The target is an IS110 family transposase from Neisseria.

Target sequence: MNIIGLDISKDTIDATMHKTNGSIHYIKFKNNDDGLKQFRLWIKGNRIRKVYIGMEATGIYYEEAADMLSSYYTVYVINHLKIKDYGKSRFNRTKADKADSNLIADYIKKHQDALIPYHIPKNKALQKLSNLKNQLQQEQKQIKNRLH

Starting binder: MRRLSPDEAKALYAEKFIEAESEARRILEQYEGAGLGEDLREVSEGYRAFAREAIRNFKEFLEEVERERRRRAQ

Folding the sequences together gives this model.
């Protein structure tokens, strides 16, 4: 089971991946569309067929990441207090843990059966479907211009 | 900017189509697995509208590519 914990801040996201083979990988990227695209490319570069991504529901800065990533992966949005309490129950976290992102990944590893996947709110889902149609039309126009 | 061959144009658009359809299907799957009733019906209709238009546009695009292939062969 491949699991990624995301520690989301206003400007950046820290990600810790626990691969099925036990290896642990880390990336930091910007909390914006370009950063999230970099993150998806990083996942593809790790040759992962299926991944579960988790994040903490704290503030508002997780929402765009949750909405975007849930279109590609299974996403869990976890209550802040559950992550906080889980962190208190652990001793001597190593300096290599990168703190919250690894803690979130570990939480999913232990509690996945009790987690319910995040879904994009209906009106946002409908808007994203409309936007995908428009994006394809724009791609087609650009390709036609390069054809003729 | 370098002009595309007909085969390159088809391959590039097919890649974009597959990416978009995969994302659209993933959105629908969130609702299918969650038992979200009325919202599932609305999102399903949104997905079908997307798919219908995308497939129609892809077919029209393929016809245009084939016309250009014939034009270049003259």
């Amino acid at each position: 089971m491949n699991i990624i914990g995301l520690d989301i801040s206003k400007d950046t996201i820290d990600a810790t991946m626990h691969k099925t083979n036990g290896s642990i990988h880390y990336i930091k990227f910007k909390n914006n569309d370009d950063g999230l695209k970099q993150f998806r490319l990083w996942i593809k570069g790790n040759r992962i067929r299926k991944v579960y991504i988790g994040m903490e529901a704290t503030g508002i800065y997780y929402e765009e990441a949750a909405d975007m990533l849930s279109s590609y992966y299974t996403v869990y949005v976890i209550n802040h207090l559950k992550i906080k309490d889980y962190g208190k129950s652990r001793f001597n976290r190593t300096k290599a843990d990168k703190a919250d992102s690894n803690l979130i990944a570990d939480y999913i590893k232990k509690h996945q059966d009790a987690l319910i996947p995040y879904h994009i709110p209906k009106n946002k889902a409908l808007q994203k479907l409309s936007n995908l149609k428009n994006q394809l039309q724009q791609e087609q126009k650009q390709i036609k211009n390069r054809l003729h | 900017m370098r002009r595309l061959s007909p085969d390159e144009a088809k391959a590039l658009y097919a890649e974009k189509f597959i990416e978009a359809e995969s994302e659209a299907r993933r959105i629908l799957e969130q609702y299918e697995g969650a038992g979200l009733g009325e919202d599932l019906r609305e999102v399903s209709e949104g997905y079908r509208a997307f798919a219908r238009e995308a497939i129609r546009n892809f077919k029209e695009f393929l016809e245009e590519v084939e016309r250009e292939r014939r034009r270049r062969a003259q």

All structures and binding outcomes here are computed predictions, not measurements.

The first design applies L4→N/F50→W/V65→Q to the starting binder, the initial template. L4 lies against target R146 with a backbone hydrogen bond, F50 rests on target L132 and K133, and V65 grazes target L147. Do these mutations make a better binder?

No, a far worse one is predicted, and the template stays. The binder finds no reliable placement, so new contacts cannot be read. Tryptophan may be too bulky here, but either polar substitution could also be responsible.

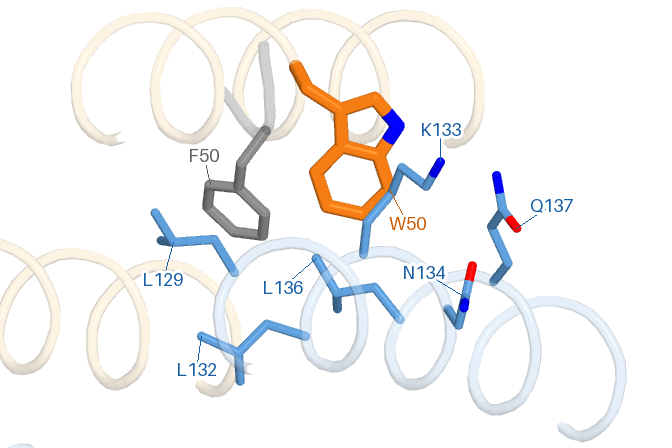
F50→W, laid onto the template's pose, near target L132, K133 and L136, with the old side chain gray, the new one orange and target residues blue. The close-ups each come from a single predicted structure, whose polar contacts are dashed; some don't hold up in repeat predictions, and the text doesn't count them.

Next comes Y31→V/D39→S/V43→L. Y31 touches target H119 and hydrogen-bonds to the backbone of I120 and K122. D39 forms a salt bridge with target K122, and V43 skims target K122, A125, L126 and L129. A help, a hindrance, or neither?

A hindrance, by prediction, so it is dropped. L43 reaches target A125 and L126, but S39 loses the salt bridge and V31 loses the hydrogen bonds. Better hydrophobic contact apparently cannot repay those polar losses.

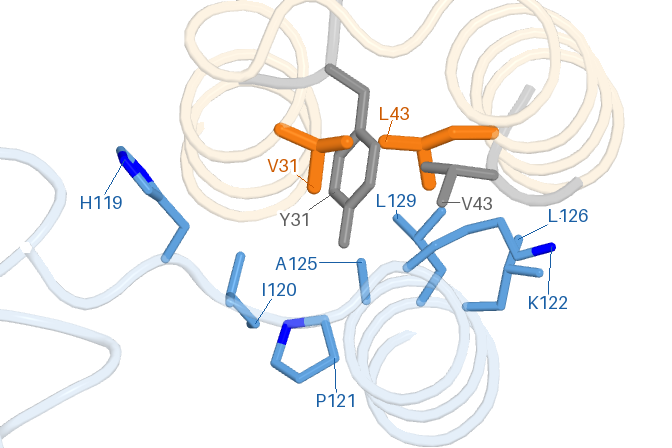
Y31→V and V43→L beside target H119, I120, K122, A125 and L126.

Consider A24→T/F50→L/E53→D. A24 just reaches target L129 and L132, F50 covers target L132 and K133, and E53 leans on that same lysine. What is the verdict?

Detrimental to predicted binding, and not kept. T24 presses against both leucines, D53 gains a salt bridge with K133, and L50 shifts from L132 to L129. Extra contacts are no guarantee: losing the aromatic ring, or putting a hydroxyl among leucines, may cost more.

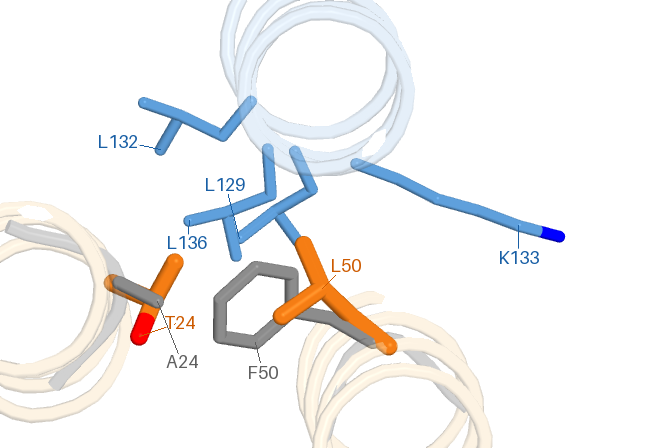
F50→L and A24→T against target L129, L132 and K133.

In R2→E/E64→Q/R71→F, the outgoing arginines only brush target R146 and H148 respectively. E64, on the binder's second helix, has a salt bridge to target K144 and a hydrogen bond to H148. Good idea or bad?

Neither, really. Predicted binding holds steady and the template stays. Q64 hydrogen-bonds to K144, E2 makes a backbone hydrogen bond with R146, and F71 has no lasting contact. The salt bridge seems replaceable.

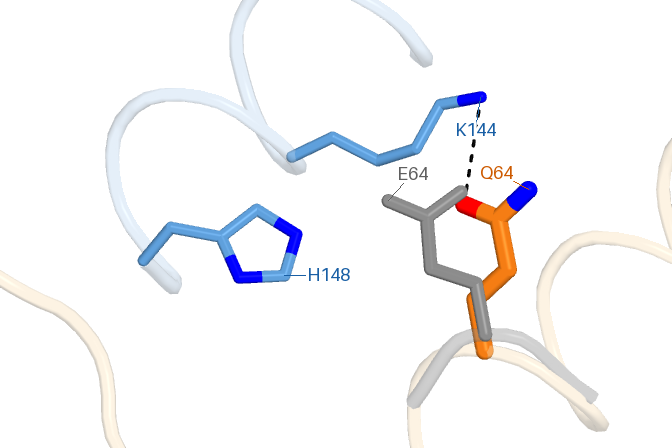
E64→Q beside target K144 and H148.

With F50→Y/E64→L/R71→S, the binder changes its ring on target L132 and K133, its acid at target K144 and H148, and its arginine near H148. Does binding go up, down, or stay flat?

Flat in the model, so nothing is carried forward. Y50 keeps both partners and adds target L136, L64 still lies against K144, and S71 is out of contact. Position 50 evidently accepts another six-membered ring, while 64 needs no polar group.

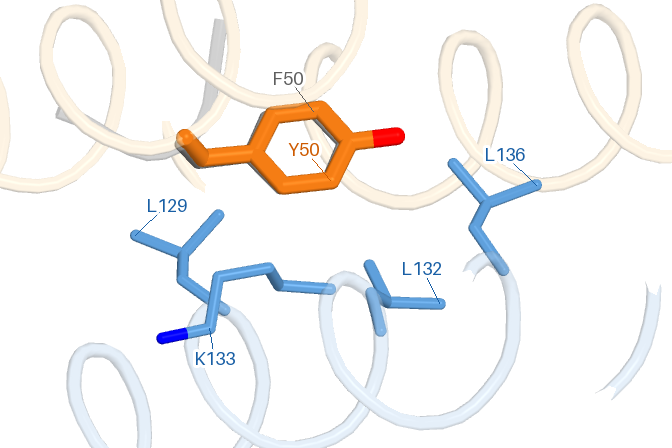
F50→Y against target L132, K133 and L136.

Now take Y13→F/E23→Q/N57→G. Y13, on the binder's first helix, lies across target L136, Q140 and I143, hydrogen-bonding to Q140. E23 touches target S71, Y72 and L132, with a hydrogen bond to Y72 and a salt bridge to K128. N57 has a backbone hydrogen bond with target Q140. Is this a better binder?

Yes, it is predicted to be, and it becomes the template. F13 loses its hydrogen bond and Q23 its salt bridge, but the other contacts of all three positions survive, and binder I27 gains target I120. Less polar side chains may be easier to bury beside the leucines, though no single mutation can be credited.

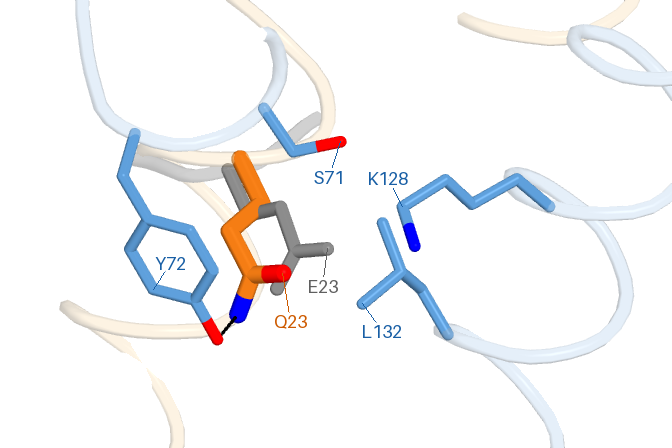
E23→Q among target S71, Y72, K128 and L132.

The following design is A24→V/R26→K/D39→R. A24 sits lightly by target L129 and L132. R26 spans target S71 to Y73, hydrogen-bonding to the Y72 backbone, and D39 pairs with target K122. Does this help, hinder, or do neither?

It hinders predicted binding and is set aside. V24 meets both leucines more fully, but K26 retains only S71, and R39 leaves K122. Lysine lacks arginine's broad hydrogen-bonding head, and a positive charge at 39 probably repels the target lysine.

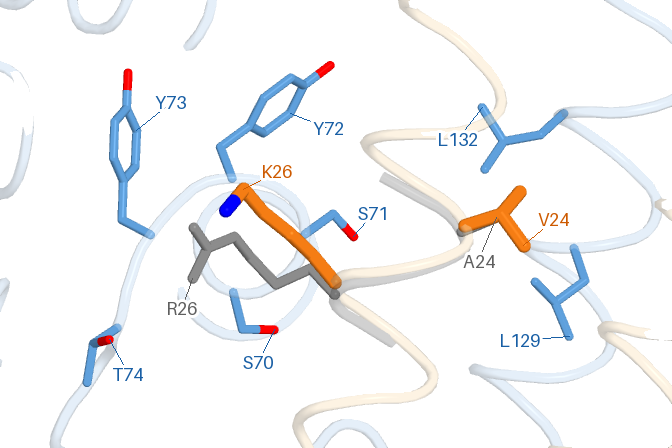
R26→K and A24→V near target S71, Y72, Y73, L129 and L132.

Then there is Q30→S/G33→E/V43→I. Q30 touches target H119 and hydrogen-bonds to S70 and the I120 backbone. G33 has no lasting partner, and V43 grazes target K122, L126 and L129. The verdict?

Beneficial in the prediction, making this the new template. S30 keeps H119 but gives up the hydrogen bonds, E33 reaches target P117, and I43 settles against L126. A smaller residue at 30 may let the helix seat more comfortably, while the other two add contact.

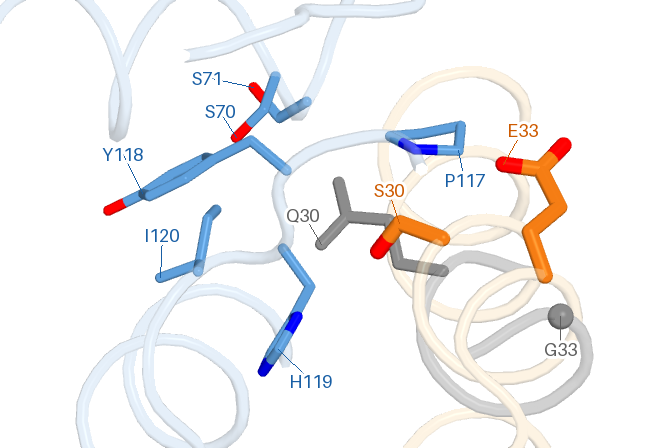
Q30→S and G33→E near target S70, P117, H119 and I120.

Turn to E19→D/E42→I/A54→S. E19 brushes target R40 and Y72, E42 forms a salt bridge with target K122, and A54 grazes target L136. Is this a good idea or a bad one?

Neither: modelled binding is about the same, and the template stands. D19 and S54 remain marginal, while I42 lies against K122 and L126. Hydrophobic contact may compensate for the lost salt bridge, especially as binder D39 still pairs with K122.

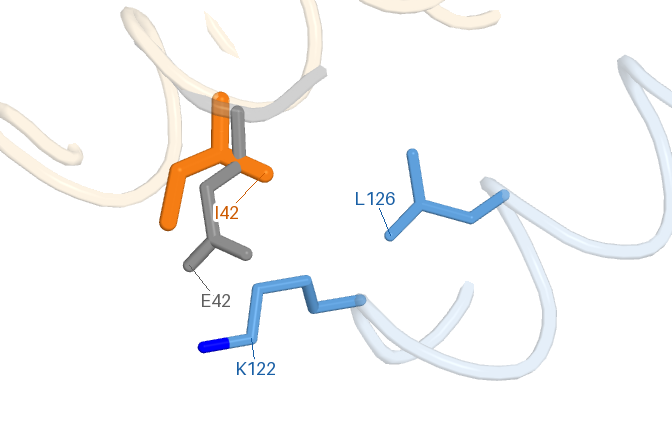
E42→I beside target K122 and L126.

In M1→Q/A54→S/E60→D, the binder's terminal methionine starts against target R146, while A54 and E60 only skim target L136 and Q140 respectively. Up, down, or flat?

Predicted binding is flat, and the template is unchanged. Q1 and D60 lose touch with the target, and S54 stays at the edge of L136. These peripheral contacts seem to contribute little.

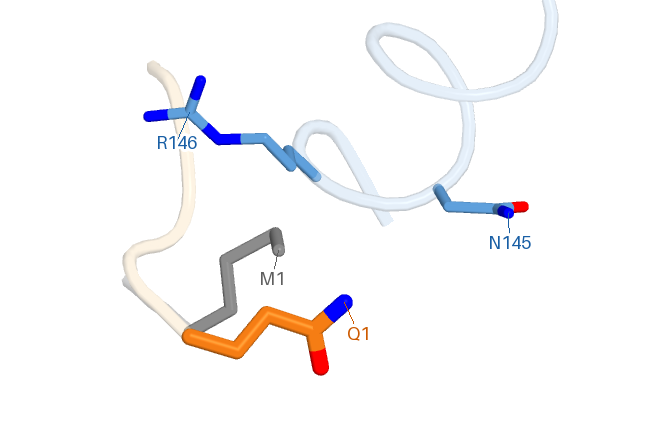
M1→Q near target N145 and R146.

Q23→E/S30→Q/E33→G restores three starting residues. Q23 touches target S71 and L132 and hydrogen-bonds to Y72, S30 meets target H119, and E33 meets target P117. Does the reversion make a better binder?

No, a far worse one in the model, and it is discarded. Q30 regains its hydrogen bonds, but E23 loses Y72 without recovering the K128 salt bridge, and G33 loses P117. Glycine also tends to loosen helices. The three replaced residues appear valuable as a group, since F13, I43 and G57 do not sustain the gain without them.

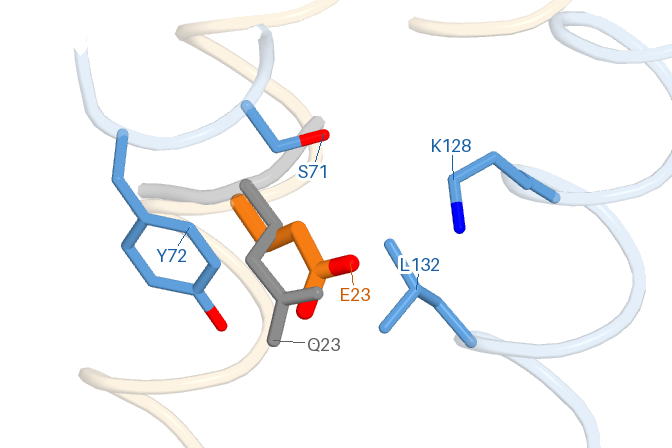
Q23→E among target S71, Y72, K128 and L132.

Another design carries S5→T/R56→A/E64→D. S5 and R56 are in faint contact with target L147 and Q137 respectively, and E64 pairs with target K144. A help, a hindrance, or neither?

Neither, by prediction, so the template stays. T5 remains marginal, A56 is out of reach, and D64 exchanges the salt bridge for a hydrogen bond to target H148 while still touching K144. Position 64 again looks permissive.

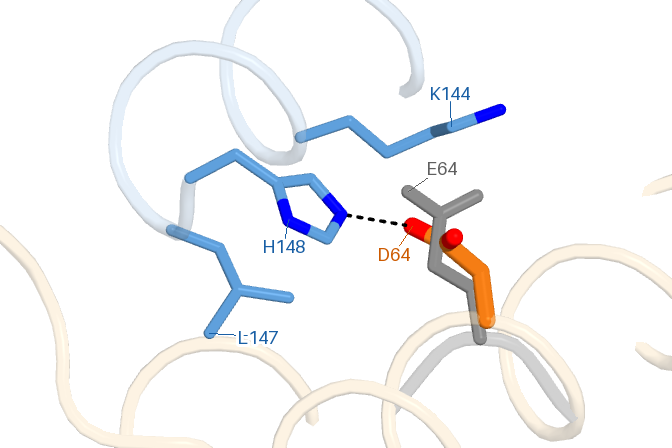
E64→D beside target K144, L147 and H148.

Take L12→I/R26→I/S30→Q. L12 rests on target I143, R26 covers target S71 to Y73 and now hydrogen-bonds to T74, and S30 touches target H119. What is the verdict here?

Strongly detrimental to predicted binding, and not adopted. I12 keeps I143, but I26 loses Y73 and T74, as might be expected of a short nonpolar side chain. Q30 hydrogen-bonds to the target's S70 and I120 backbone, yet its return again accompanies a large drop, so it may share the blame.

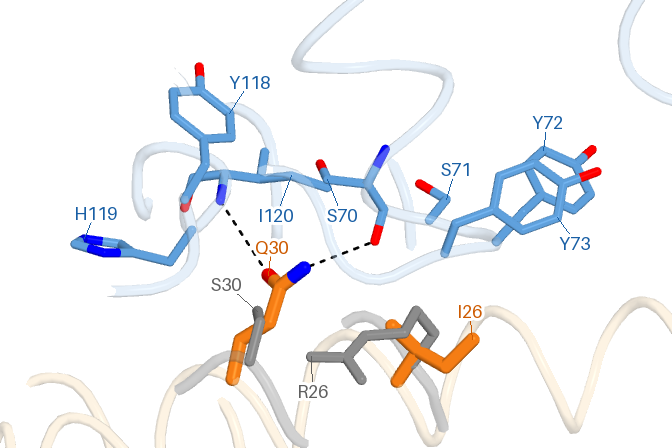
R26→I and S30→Q near target S70 to Y73, H119 and I120.

With R2→Q/F13→W/A34→F, the outgoing R2 brushes target R146, F13 covers target L136, Q140 and I143, and A34 grazes target I116 and H119. Good idea or bad?

A bad idea: predicted binding drops, and the template stays. W13 keeps the same partners, F34 lies against I116, and Q2 adds a backbone hydrogen bond with R146. These contacts do not explain the decline, though the larger rings may disturb the fit.

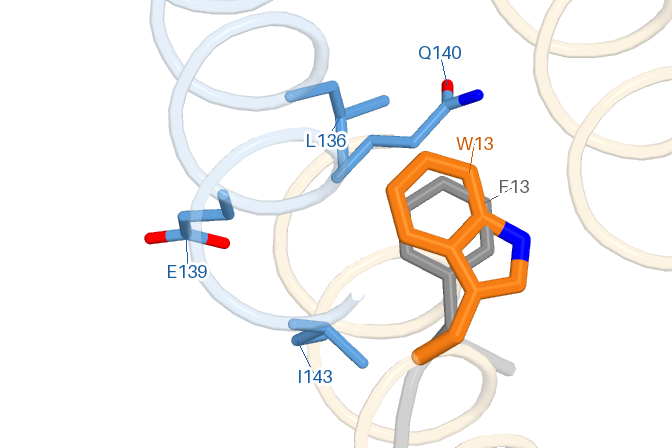
F13→W against target L136, Q140 and I143.

F13→D/R26→T/I43→Y replaces the ring on target L136, Q140 and I143, the arginine along target S71 to T74, and the isoleucine on target L126. Up, down, or flat?

Far down in the prediction, with no dependable bound arrangement, so it is dropped. Aspartate puts charge on a largely hydrophobic patch, threonine lacks arginine's reach, and tyrosine may crowd its site. Any of these could contribute.

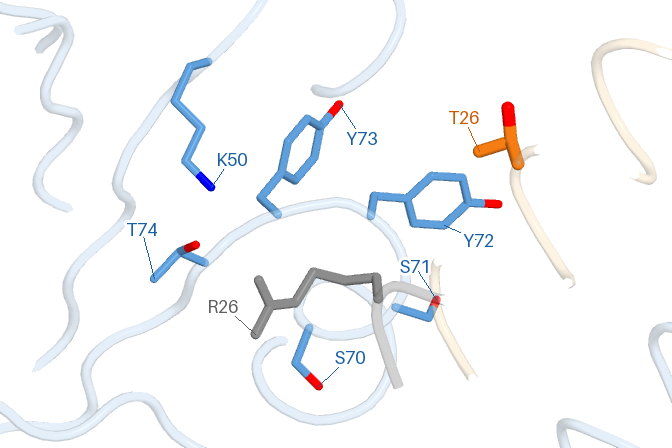
R26→T, laid onto the template's pose, near target S71, Y72, Y73 and T74.

Next is L12→P/R56→L/E68→D. L12 contacts target I143, R56 just reaches target Q137, and E68 lies against target L147. Does this improve the binder?

No, it is predicted to be about the same, and the template remains. P12 only grazes I143, L56 has no lasting contact, and D68 merely brushes target H148. Binder F13 shifts from target L136 toward K144. This end of the interface seems able to rearrange, even around a helix-disrupting proline.

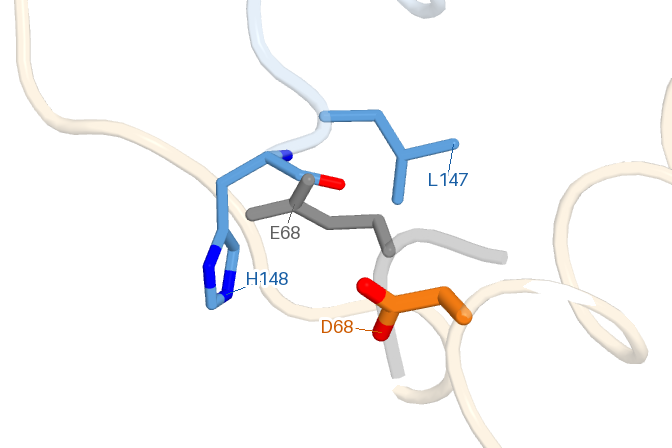
E68→D near target L147 and H148.

Consider Y31→K/F50→A/A54→L. Y31 rests on target H119 and I120 and hydrogen-bonds to the I120 and K122 backbone. F50 covers target L132 and K133, and A54 skims target L136. Help, hindrance, or neither?

A large hindrance in the model, and not kept. K31 retains only the hydrogen bond to I120, and A50 loses the target altogether. L54 reaches K133 and L136, but apparently cannot make up for two missing rings.

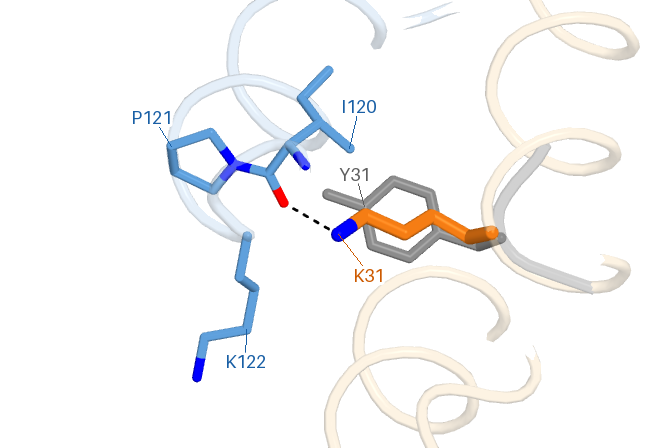
Y31→K near target I120, P121 and K122, with the old binder laid onto the new pose.

In L4→E/A9→P/Q23→M, the original L4 lies against target R146 with a backbone hydrogen bond, and A9 grazes target I143 and L147. Q23 touches target S71, Y72 and L132, hydrogen-bonding to Y72. And the verdict?

Detrimental, as computed, so the template stays. E4 hardly reaches R146 despite their opposite charges, and P9 meets that arginine instead. M23 keeps Y72 and L132 but loses S71 and the hydrogen bond. The lost hydrogen bonds are plausible causes, as is proline distorting the first helix.

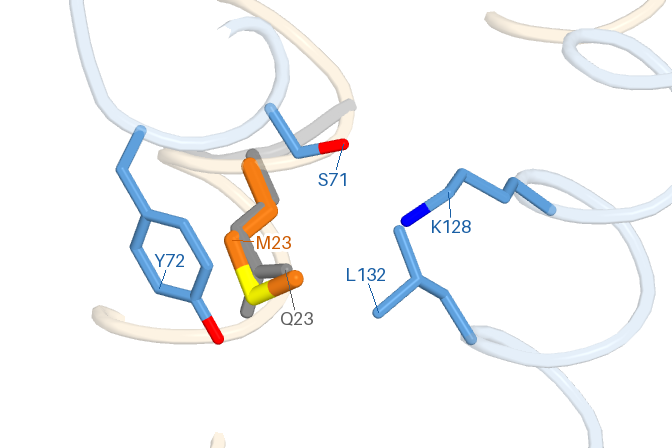
Q23→M among target S71, Y72, K128 and L132.

Y31→K/F50→L/E68→D changes the tyrosine on target H119, I120 and K122, the phenylalanine on target L132 and K133, and the glutamate on target L147. Is it a good idea or a bad one?

A bad idea: predicted binding falls sharply, and the design is dropped. K31 hydrogen-bonds to H119 and the I120 backbone but loses K122, L50 keeps both partners, and D68 loses contact. Binder F13, F17 and A20 all leave target L136. Since D68 was tolerated earlier, the missing rings are the likelier cause.

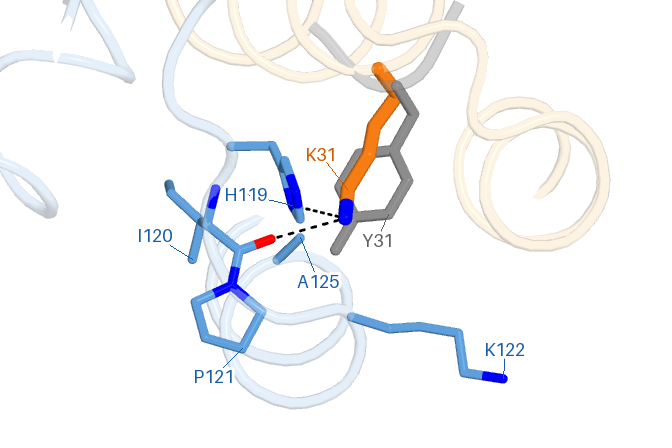
Y31→K beside target H119, I120 and K122.

The best design overall carries Y13→F/E23→Q/Q30→S/G33→E/V43→I/N57→G. It is predicted to bind far better than the start, with a confidently modelled interface.

Final binder: MRRLSPDEAKALFAEKFIEAESQARRILESYEEAGLGEDLREISEGYRAFAREAIRGFKEFLEEVERERRRRAQ

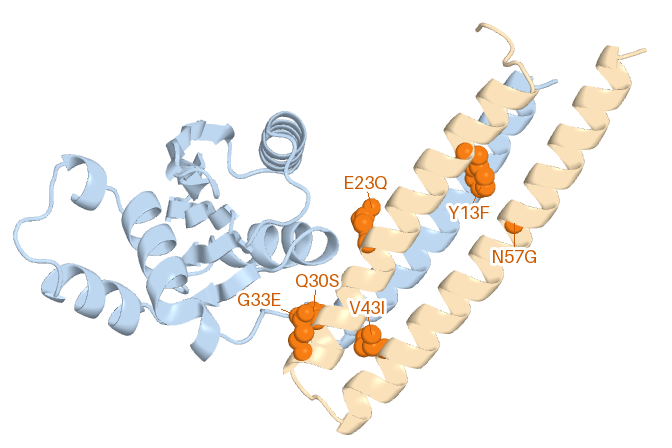
The final complex, with the target pale blue, the binder pale orange and side chains that differ from the start as orange spheres.

For this target, the predictions favor hydrophobic side chains of moderate size along its helix from L126 to I143: phenylalanine at binder position 13, phenylalanine or tyrosine at 50, and isoleucine at 43, supported by F17, I27 and F61. Toward target S71 to T74, they favor neutral, hydrogen-bonding Q23 and long-reaching R26. Along target P117 to K122, they favor small S30, aromatic Y31, E33 and an acid at 39. Binder L4 is worth keeping against target R146, whereas positions 1, 42, 56, 60, 64, 68 and 71 tolerate change.

Because mutations came in groups, these preferences are inferences. The predictions argue against removing the rings at binder positions 13, 31 and 50, enlarging 13 or 50 to tryptophan, adding bulk at 24, replacing R26 or D39, and restoring glutamine at 30. They favor a close overall fit above simply adding hydrogen bonds and salt bridges.